How do you grip a protein surface where greasy side chains sit right beside acidic ones? A binder has to cover the hydrocarbon without burying a charge that has no partner. That is our problem on 2-amino-4-hydroxy-6-hydroxymethyldihydropteridine pyrophosphokinase, a folate-pathway enzyme, here from an unclassified Porphyromonas. Nothing is measured in a lab: every structure and every effect comes from computation.

Our target: MTLRANGIHWMVLTIGSNTDAPRHVAYVERALGEHFSVCKATQPVQTAPIDFPYASADFTNIVLVAKTTLSQNEVYTILKQLETDCGRTPQSRQIHPELVPMDLDLIVWDGEVCKPRDLTRPYVQSGLAALGVEITDEH

Our starting binder, a nanobody: DVQLQASGGGSVQAGGSLRLSCVASQNLSSFLAVGWYRQVPGSQRERVALISFFGIIYAGSVEGRFTISRDNAKNSIYLQMNNLKPEDSAVYYCRALKGTYYWGQGTQVTVSS

This is the structural model for those sequences.
Amino acid sequence: MTLRANGIHWMVLTIGSNTDAPRHVAYVERALGEHFSVCKATQPVQTAPIDFPYASADFTNIVLVAKTTLSQNEVYTILKQLETDCGRTPQSRQIHPELVPMDLDLIVWDGEVCKPRDLTRPYVQSGLAALGVEITDEH
Amino acid sequence: DVQLQASGGGSVQAGGSLRLSCVASQNLSSFLAVGWYRQVPGSQRERVALISFFGIIYAGSVEGRFTISRDNAKNSIYLQMNNLKPEDSAVYYCRALKGTYYWGQGTQVTVSS
Repeated sequence: MTLRANGIHWMVLTIGSNTDAPRHVAYVERALGEHFSVCKATQPVQTAPIDFPYASADFTNIVLVAKTTLSQNEVYTILKQLETDCGRTPQSRQIHPELVPMDLDLIVWDGEVCKPRDLTRPYVQSGLAALGVEITDEH
Repeated sequence: DVQLQASGGGSVQAGGSLRLSCVASQNLSSFLAVGWYRQVPGSQRERVALISFFGIIYAGSVEGRFTISRDNAKNSIYLQMNNLKPEDSAVYYCRALKGTYYWGQGTQVTVSS
């Protein structure tokens, strides 16, 4: 399949949660499917906190690939709103920095890296491999 | 440690053609994306053509004139540049994405009117 530049964008997203993760992940997965065309997603995996300065529970992580006709800024706005829906606000980050009910990140947008540190994380690399995200002979 | 070696640049008159090559030190299927970027002095590098898991993307200014292709057996990526224009003059770089960006050395393309 040849990707067309006109209005269709591909992206790699990650989901992370260390607080009431089954409920928050279920909510976000449904919402992402309503906002975007989710093409592939990993099963949830548990990881120890990475670069996280607080004692906390393990994170539940998902790597997913989606496409959208929205702009990159519109995607960021949606991701921020979904984090807020799960209770992650500037106030909650000040009061309970160890609790991450939802962390949604845009990692790659149309082949360009948005979050270079995140892309190198083992669970992200393992997730992309499990999804078969690599150059193919398709088209 | 990904190493990329780009070659094939040169000087041509407008309307001419050139073919750039880039040899990778690893199997091309190990990359999330590979492609060609170009830079005019004083400007940022811009994407020219990209192969990734979701297909091929071209810059609008080169679509229909440039073709990116690959040869997996030679770990090589090519950029066929036809109907070259003076505004295509730049240093061309190949880039691979695997956890982070890896850049080849540039190869100069000069198109005279």

Numbering runs sequentially along each chain, without an antibody scheme. We compare each mutant with the reference, the best design so far.

## L32Y and L97I

It seems from the prediction that L32Y with L97I is unfavorable to binding. In the starting binder, Leu32 of CDR1 rests against target Val108 and Val133, and Leu97 of CDR3 against target Val113. The mutant cannot be placed confidently, so we can only suspect that these hydrophobic contacts are sensitive to shape.

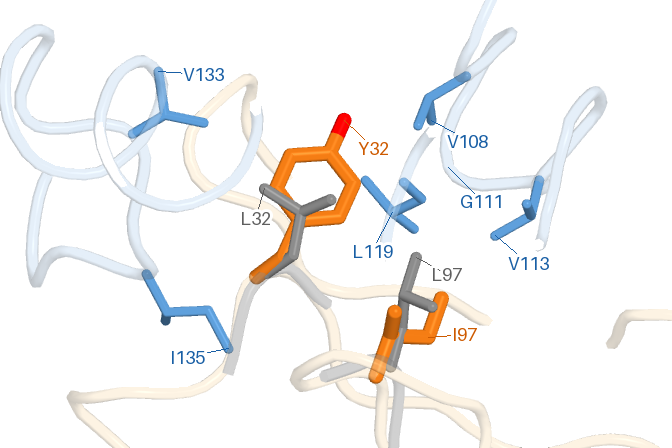
L32Y and L97I, laid onto the earlier pose near target Val108, Val113 and Val133, with old side chains gray, new ones orange and target residues blue. Here and below, any dashes link polar atoms that lie close in one sampled model; the text follows the consensus of the predictions, so the two can differ.

## L32M and L97M

Here is the call for L32M with L97M: predicted binding is down. Methionine is hydrophobic and flexible, yet again no reliable pose emerges. Greasiness alone apparently cannot replace both leucines, and we keep the starting design.

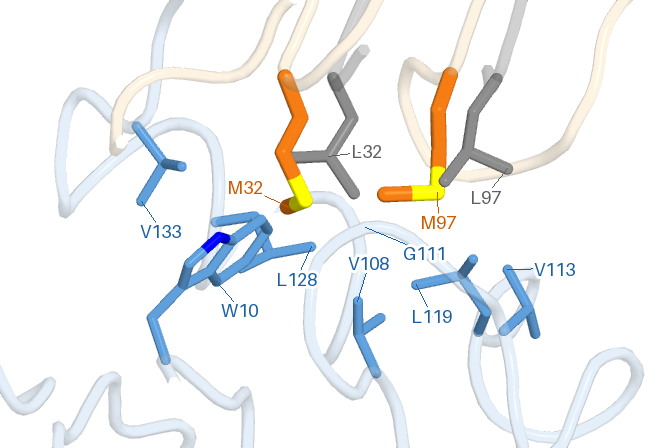
L32M and L97M near target Val108, Val113 and Val133.

## I57K

In the binder's CDR2, I57K greatly strengthens predicted binding. Ile57 leans on target Leu3; lysine instead forms a salt bridge with target Asp110 and a hydrogen bond to the backbone of target Ile8. Nearby, binder Ser52 gains hydrogen bonds to target Trp10 and Thr136. This lone mutation earns the credit, probably by giving an acid a partner, and becomes our reference.

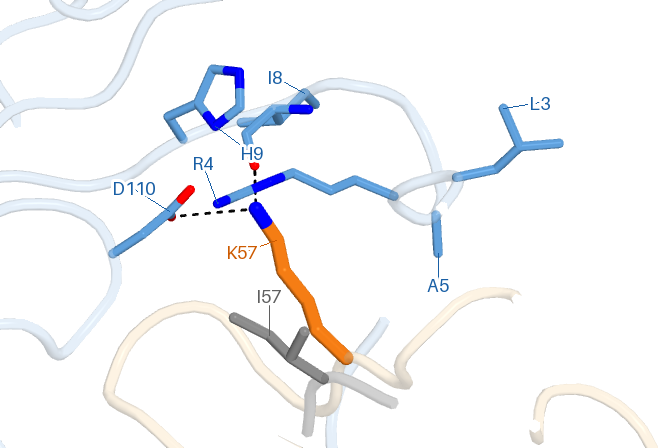
I57K with target Leu3, Ile8 and Asp110.

## L28N and G55L

Next we evaluate L28N with G55L, and the result is a looser predicted binder. In CDR1, position 28 loses its faint touch on target Ile135. In CDR2, Leu55 reaches target Ala5, Ile8 and Trp10, but framework Arg70 loses its salt bridge to target Asp137. The new packing may not repay that loss.

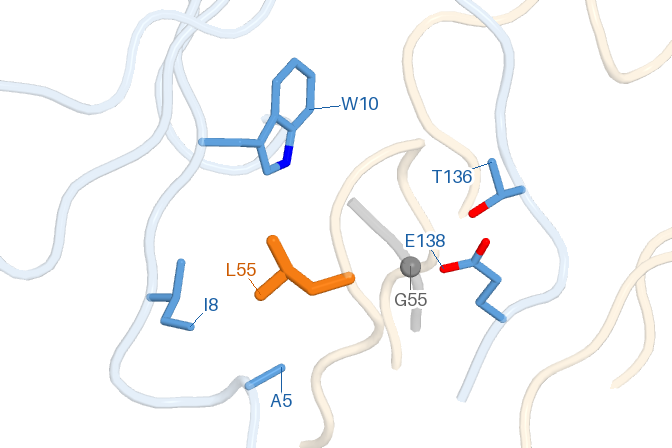
G55L near target Ala5, Ile8 and Trp10.

## A33W and S52N

A33W with S52N looks strongly unfavorable in the prediction. Binder Ala33 only grazes target Ile135, while Ser52 holds target Trp10 and the Thr136 backbone. Both replacements are larger, so crowding is plausible, but we have no trustworthy pose to check.

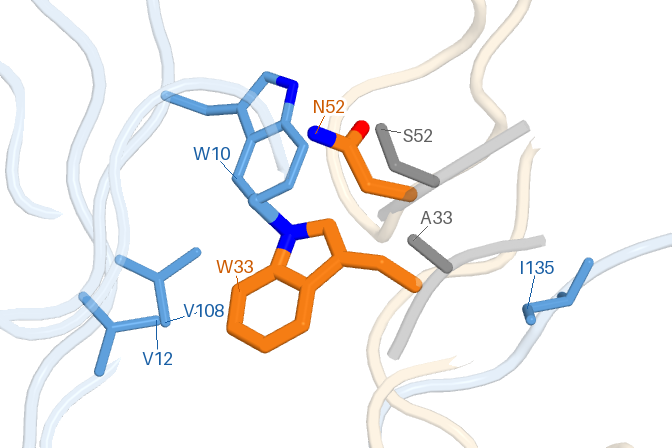
A33W and S52N near target Trp10 and Ile135.

## S52R and F53Y

The call for S52R with F53Y: predicted binding is far down. Arg52 gives up serine's hydrogen bond to target Trp10 and reaches target Ile8 and Asp110. Tyr53 keeps phenylalanine's contacts with target Lys40, Val65 and Val133, adding Trp10 and Glu134. These gains don't explain the drop, though Arg52 may compete with binder Lys57 for the same partners.

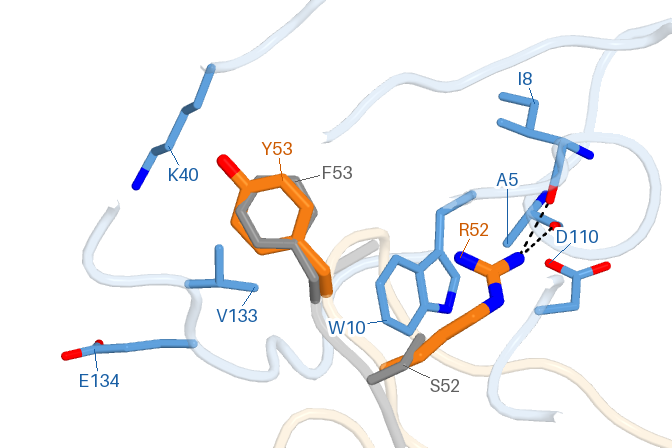
S52R and F53Y among target Ile8, Trp10, Asp110 and Val133.

## L32W and V34L

In CDR1, L32W with V34L weakens predicted binding. Trp32 spreads beyond target Val133 to Leu119, Leu128 and Glu134, and Leu34 presses more closely on target Ile135. Meanwhile binder Arg70 lets go of Ile135, and hydrogen bonds rearrange along that target loop. Perhaps the added bulk shifts the fit.

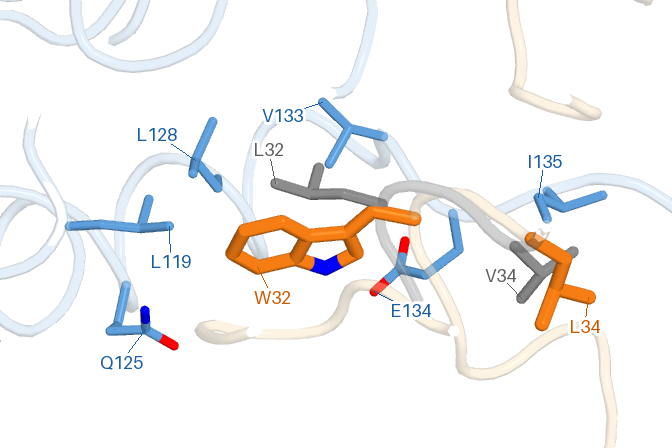
L32W and V34L near target Leu119, Leu128, Val133 and Ile135.

## S29A and K57T

Now we evaluate S29A with K57T, and get a far looser predicted binder. Ala29 in CDR1 retains little of serine's contact with target Glu134. Thr57, short and neutral, loses both target Asp110 and the Ile8 backbone. Given what lysine achieved alone, its removal is the likelier cause.

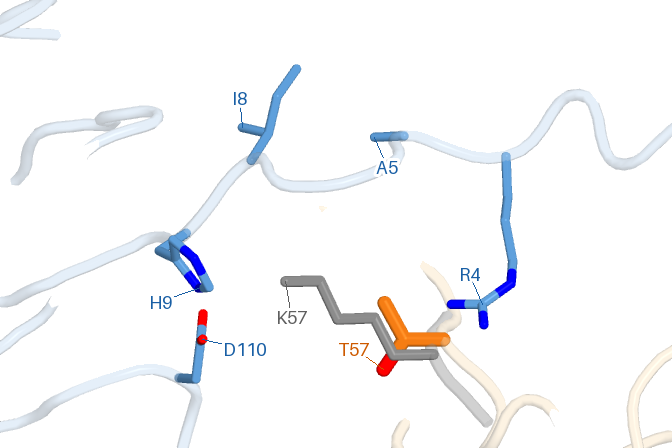
K57T near target Ile8 and Asp110.

## F53L and G99D

It seems that F53L with G99D is very unfavorable to predicted binding. The binder loses the ring lying against target Lys40, Val65 and Val133, and gains a charge in CDR3 near target Leu119, Thr120 and Gln125. The pose is too uncertain to tell us which matters.

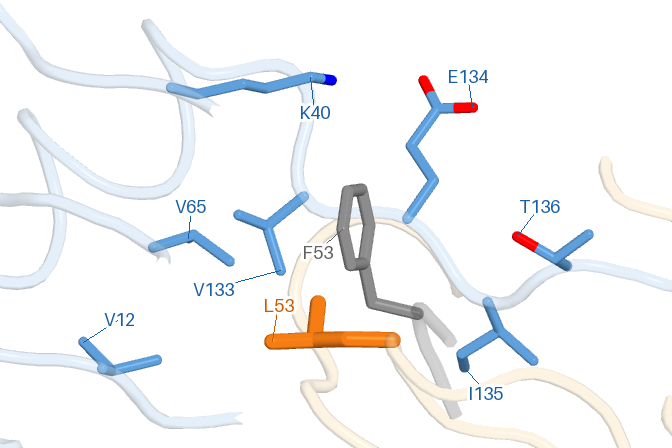
F53L near target Lys40, Val65 and Val133.

## F53N and I56V

Here is the call for F53N with I56V: predicted binding is down. Asn53 trades the ring's packing for hydrogen bonds to the backbone of target Glu134 and Thr136. The shorter Val56 leaves target Asp137 and His139 and just brushes Ala5. Polar bonds may be a poor substitute for covering the target's valines.

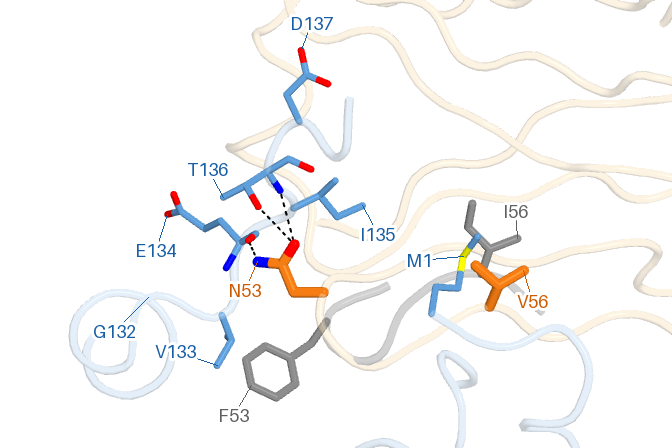
F53N and I56V near target Val133, Glu134, Thr136 and Asp137.

## F31Y and L32I

Back in CDR1, F31Y with L32I strengthens predicted binding. Position 31 goes from a light touch to a backbone hydrogen bond with target Ile135, and position 32 shifts from target Val133 to Trp10. Phenylalanine makes that same backbone bond in the starting design, so I would suspect better loop seating rather than the new hydroxyl. Both mutations enter the reference.

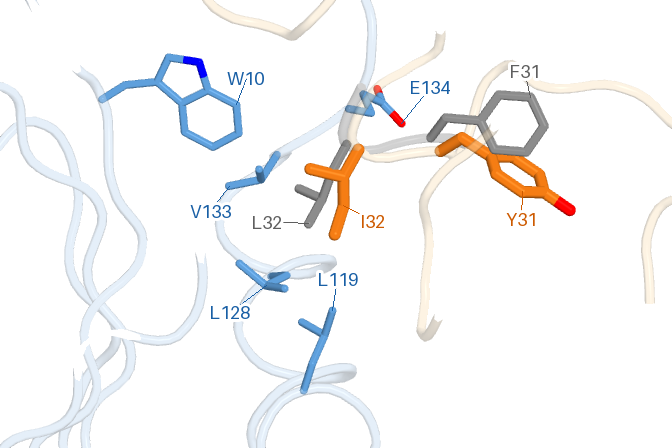
F31Y and L32I near target Trp10, Val133 and Glu134.

## F54L

We evaluate F54L alone, and it gives a far looser predicted binder. Phe54 in CDR2 spans target Trp10, Cys39, Val65 and Lys67; leucine keeps only Trp10 and Lys67. A broad, flat ring probably covers this surface in a way that a smaller, branched chain cannot.

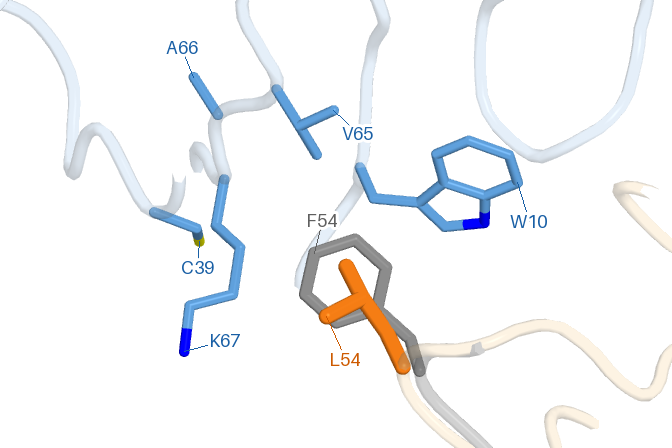
F54L with target Trp10, Cys39, Val65 and Lys67.

## S30K and S52A

S30K with S52A appears strongly unfavorable to predicted binding. Lys30 in CDR1 loses serine's slight contact with target Glu134, and Ala52 cannot hydrogen-bond to target Trp10. Binder Phe54 also slips off target Cys39, Val65 and Lys67, possibly leaving that patch poorly covered.

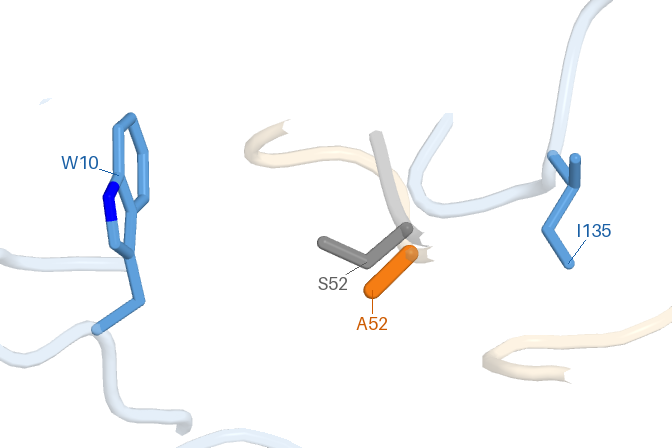
S52A near target Trp10 and Ile135.

## S52A and F53W

The call for S52A with F53W: predicted binding is up. Again the serine's bond to target Trp10 goes, and binder Phe54 leaves the same patch, now touching target Asp110. But Trp53 covers target Val12, Val65, Val108, Val133 and Glu134, where phenylalanine reached Lys40 and Val133. The larger ring plausibly compensates, and we carry both mutations forward.

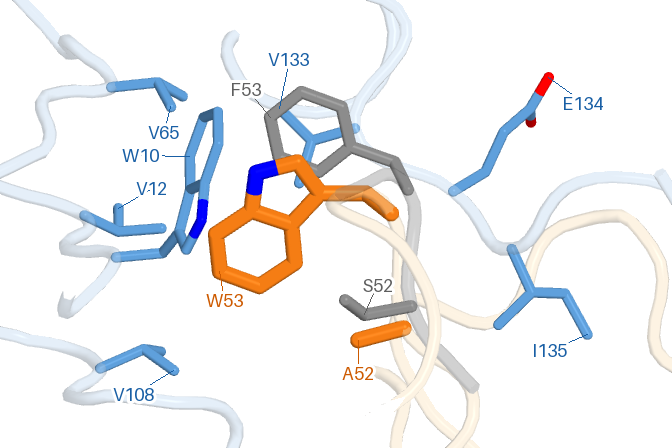
S52A and F53W with target Trp10, Val12, Val65, Val108 and Val133.

## S30K and G99D

In CDR1 and CDR3, S30K with G99D strengthens predicted binding. Both positions remain marginal: Lys30 skims target Glu134, and Asp99 skims target Pro116, Leu119, Thr120 and Gln125. The backbone of binder Lys98 gains a hydrogen bond to target Gln125, which may help. Each mutation appeared earlier in a losing pair, so context matters. This is the new reference.

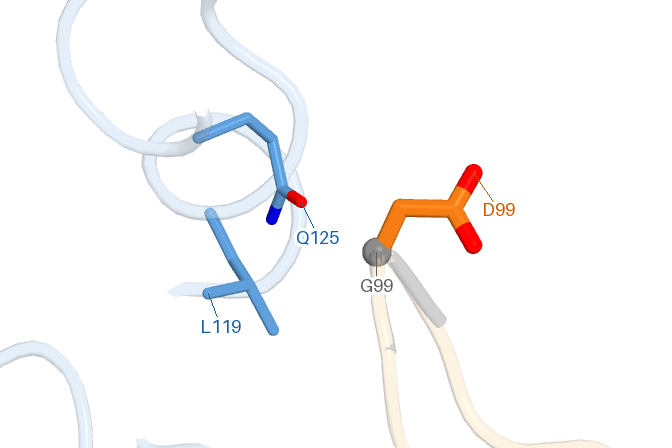
G99D near target Leu119 and Gln125.

## L50K and Y101N

We evaluate L50K with Y101N, and the predicted binder is far looser. In CDR2, Lys50 turns a faint contact into a salt bridge with target Glu112 and a hydrogen bond to the Asp110 backbone. In CDR3, Asn101 loses tyrosine's hydrogen bonds to target Glu112 and Val113, along with its packing on Val113. Binder Arg47 and Arg95 already pair with Glu112, so another cation may add little.

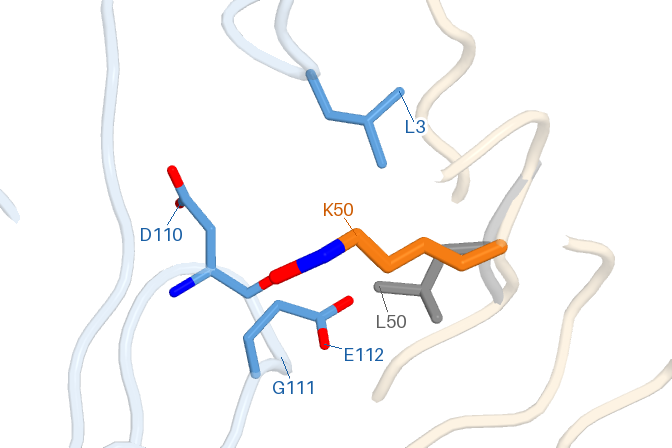
L50K near target Asp110, Gly111 and Glu112.

## A33I and T100N

It seems that A33I with T100N is highly unfavorable to predicted binding. Ile33 presses on target Gly111, unlike alanine, and Asn100 in CDR3 loses a light touch on target Leu119. Binder Arg95 and Lys57 lose their hydrogen bonds to the backbone of target Gly111 and Ile8, respectively. The bulkier residue 33 may be wedging them away.

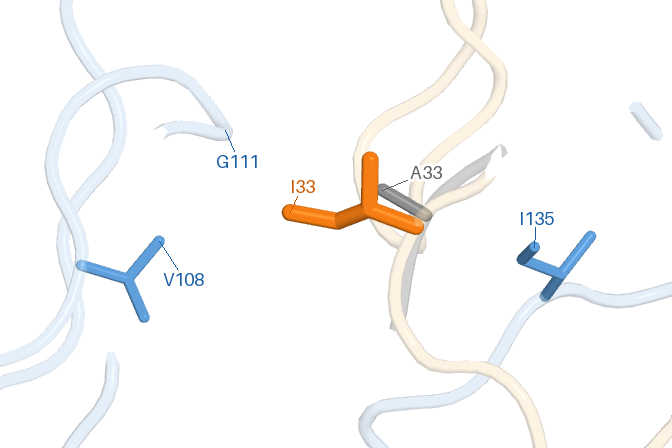
A33I near target Val108, Gly111 and Ile135.

## I32Y and K57D

Here is the call for I32Y with K57D: predicted binding is sharply down. Tyr32 engages target Gln125, Leu128, Val133 and Glu134 more firmly than isoleucine, but binder Lys98 loses its bond to Gln125. Asp57 abandons target Ile8 and Asp110 for Leu3 and a salt bridge with Arg4. Reversing the charge near Asp110 is probably costly despite the new partner.

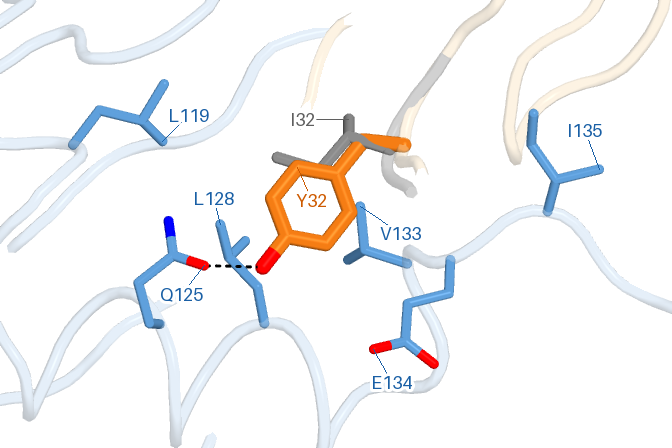
I32Y near target Gln125, Leu128, Val133 and Glu134.

Our best design therefore carries S30K, F31Y, L32I, S52A, F53W, I57K and G99D. Its predicted binding is far better than the start's, and its interface is modelled with confidence.

Its sequence: DVQLQASGGGSVQAGGSLRLSCVASQNLSKYIAVGWYRQVPGSQRERVALIAWFGIKYAGSVEGRFTISRDNAKNSIYLQMNNLKPEDSAVYYCRALKDTYYWGQGTQVTVSS

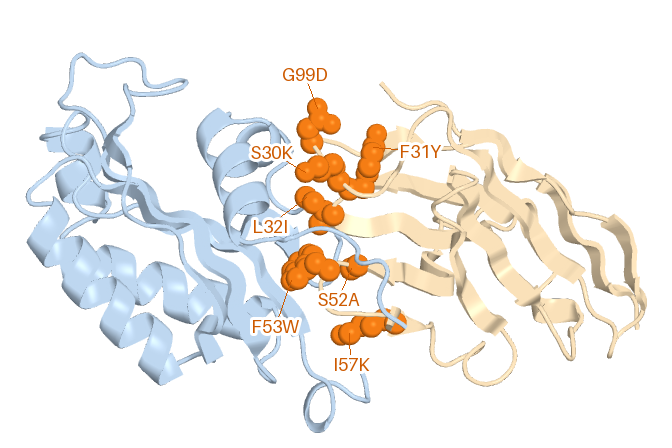
The final complex, target pale blue and binder pale orange, with side chains that differ from the start as orange spheres.

So what does this target want? The predictions favor cations at its acidic loops: binder Lys57 at target Asp110, Arg47 and Arg95 at target Glu112, and Arg70 at target Asp137. They favor large aromatics in CDR2, with Trp53 over the target's valines and Phe54 against target Trp10. Binder Tyr101 and Leu97 hold target Val113, while Val34, Ile51 and the backbone of residue 31 hold target Ile135.

They disfavor shrinking the rings at binder positions 53 and 54, removing the charge at 57, replacing Tyr101 with a small polar residue, and adding bulk at 32 or 33. Only the lessons at 54 and 57 rest on single mutations; the others are inferred from pairs. And when a side chain gains a contact, check what its neighbors lose.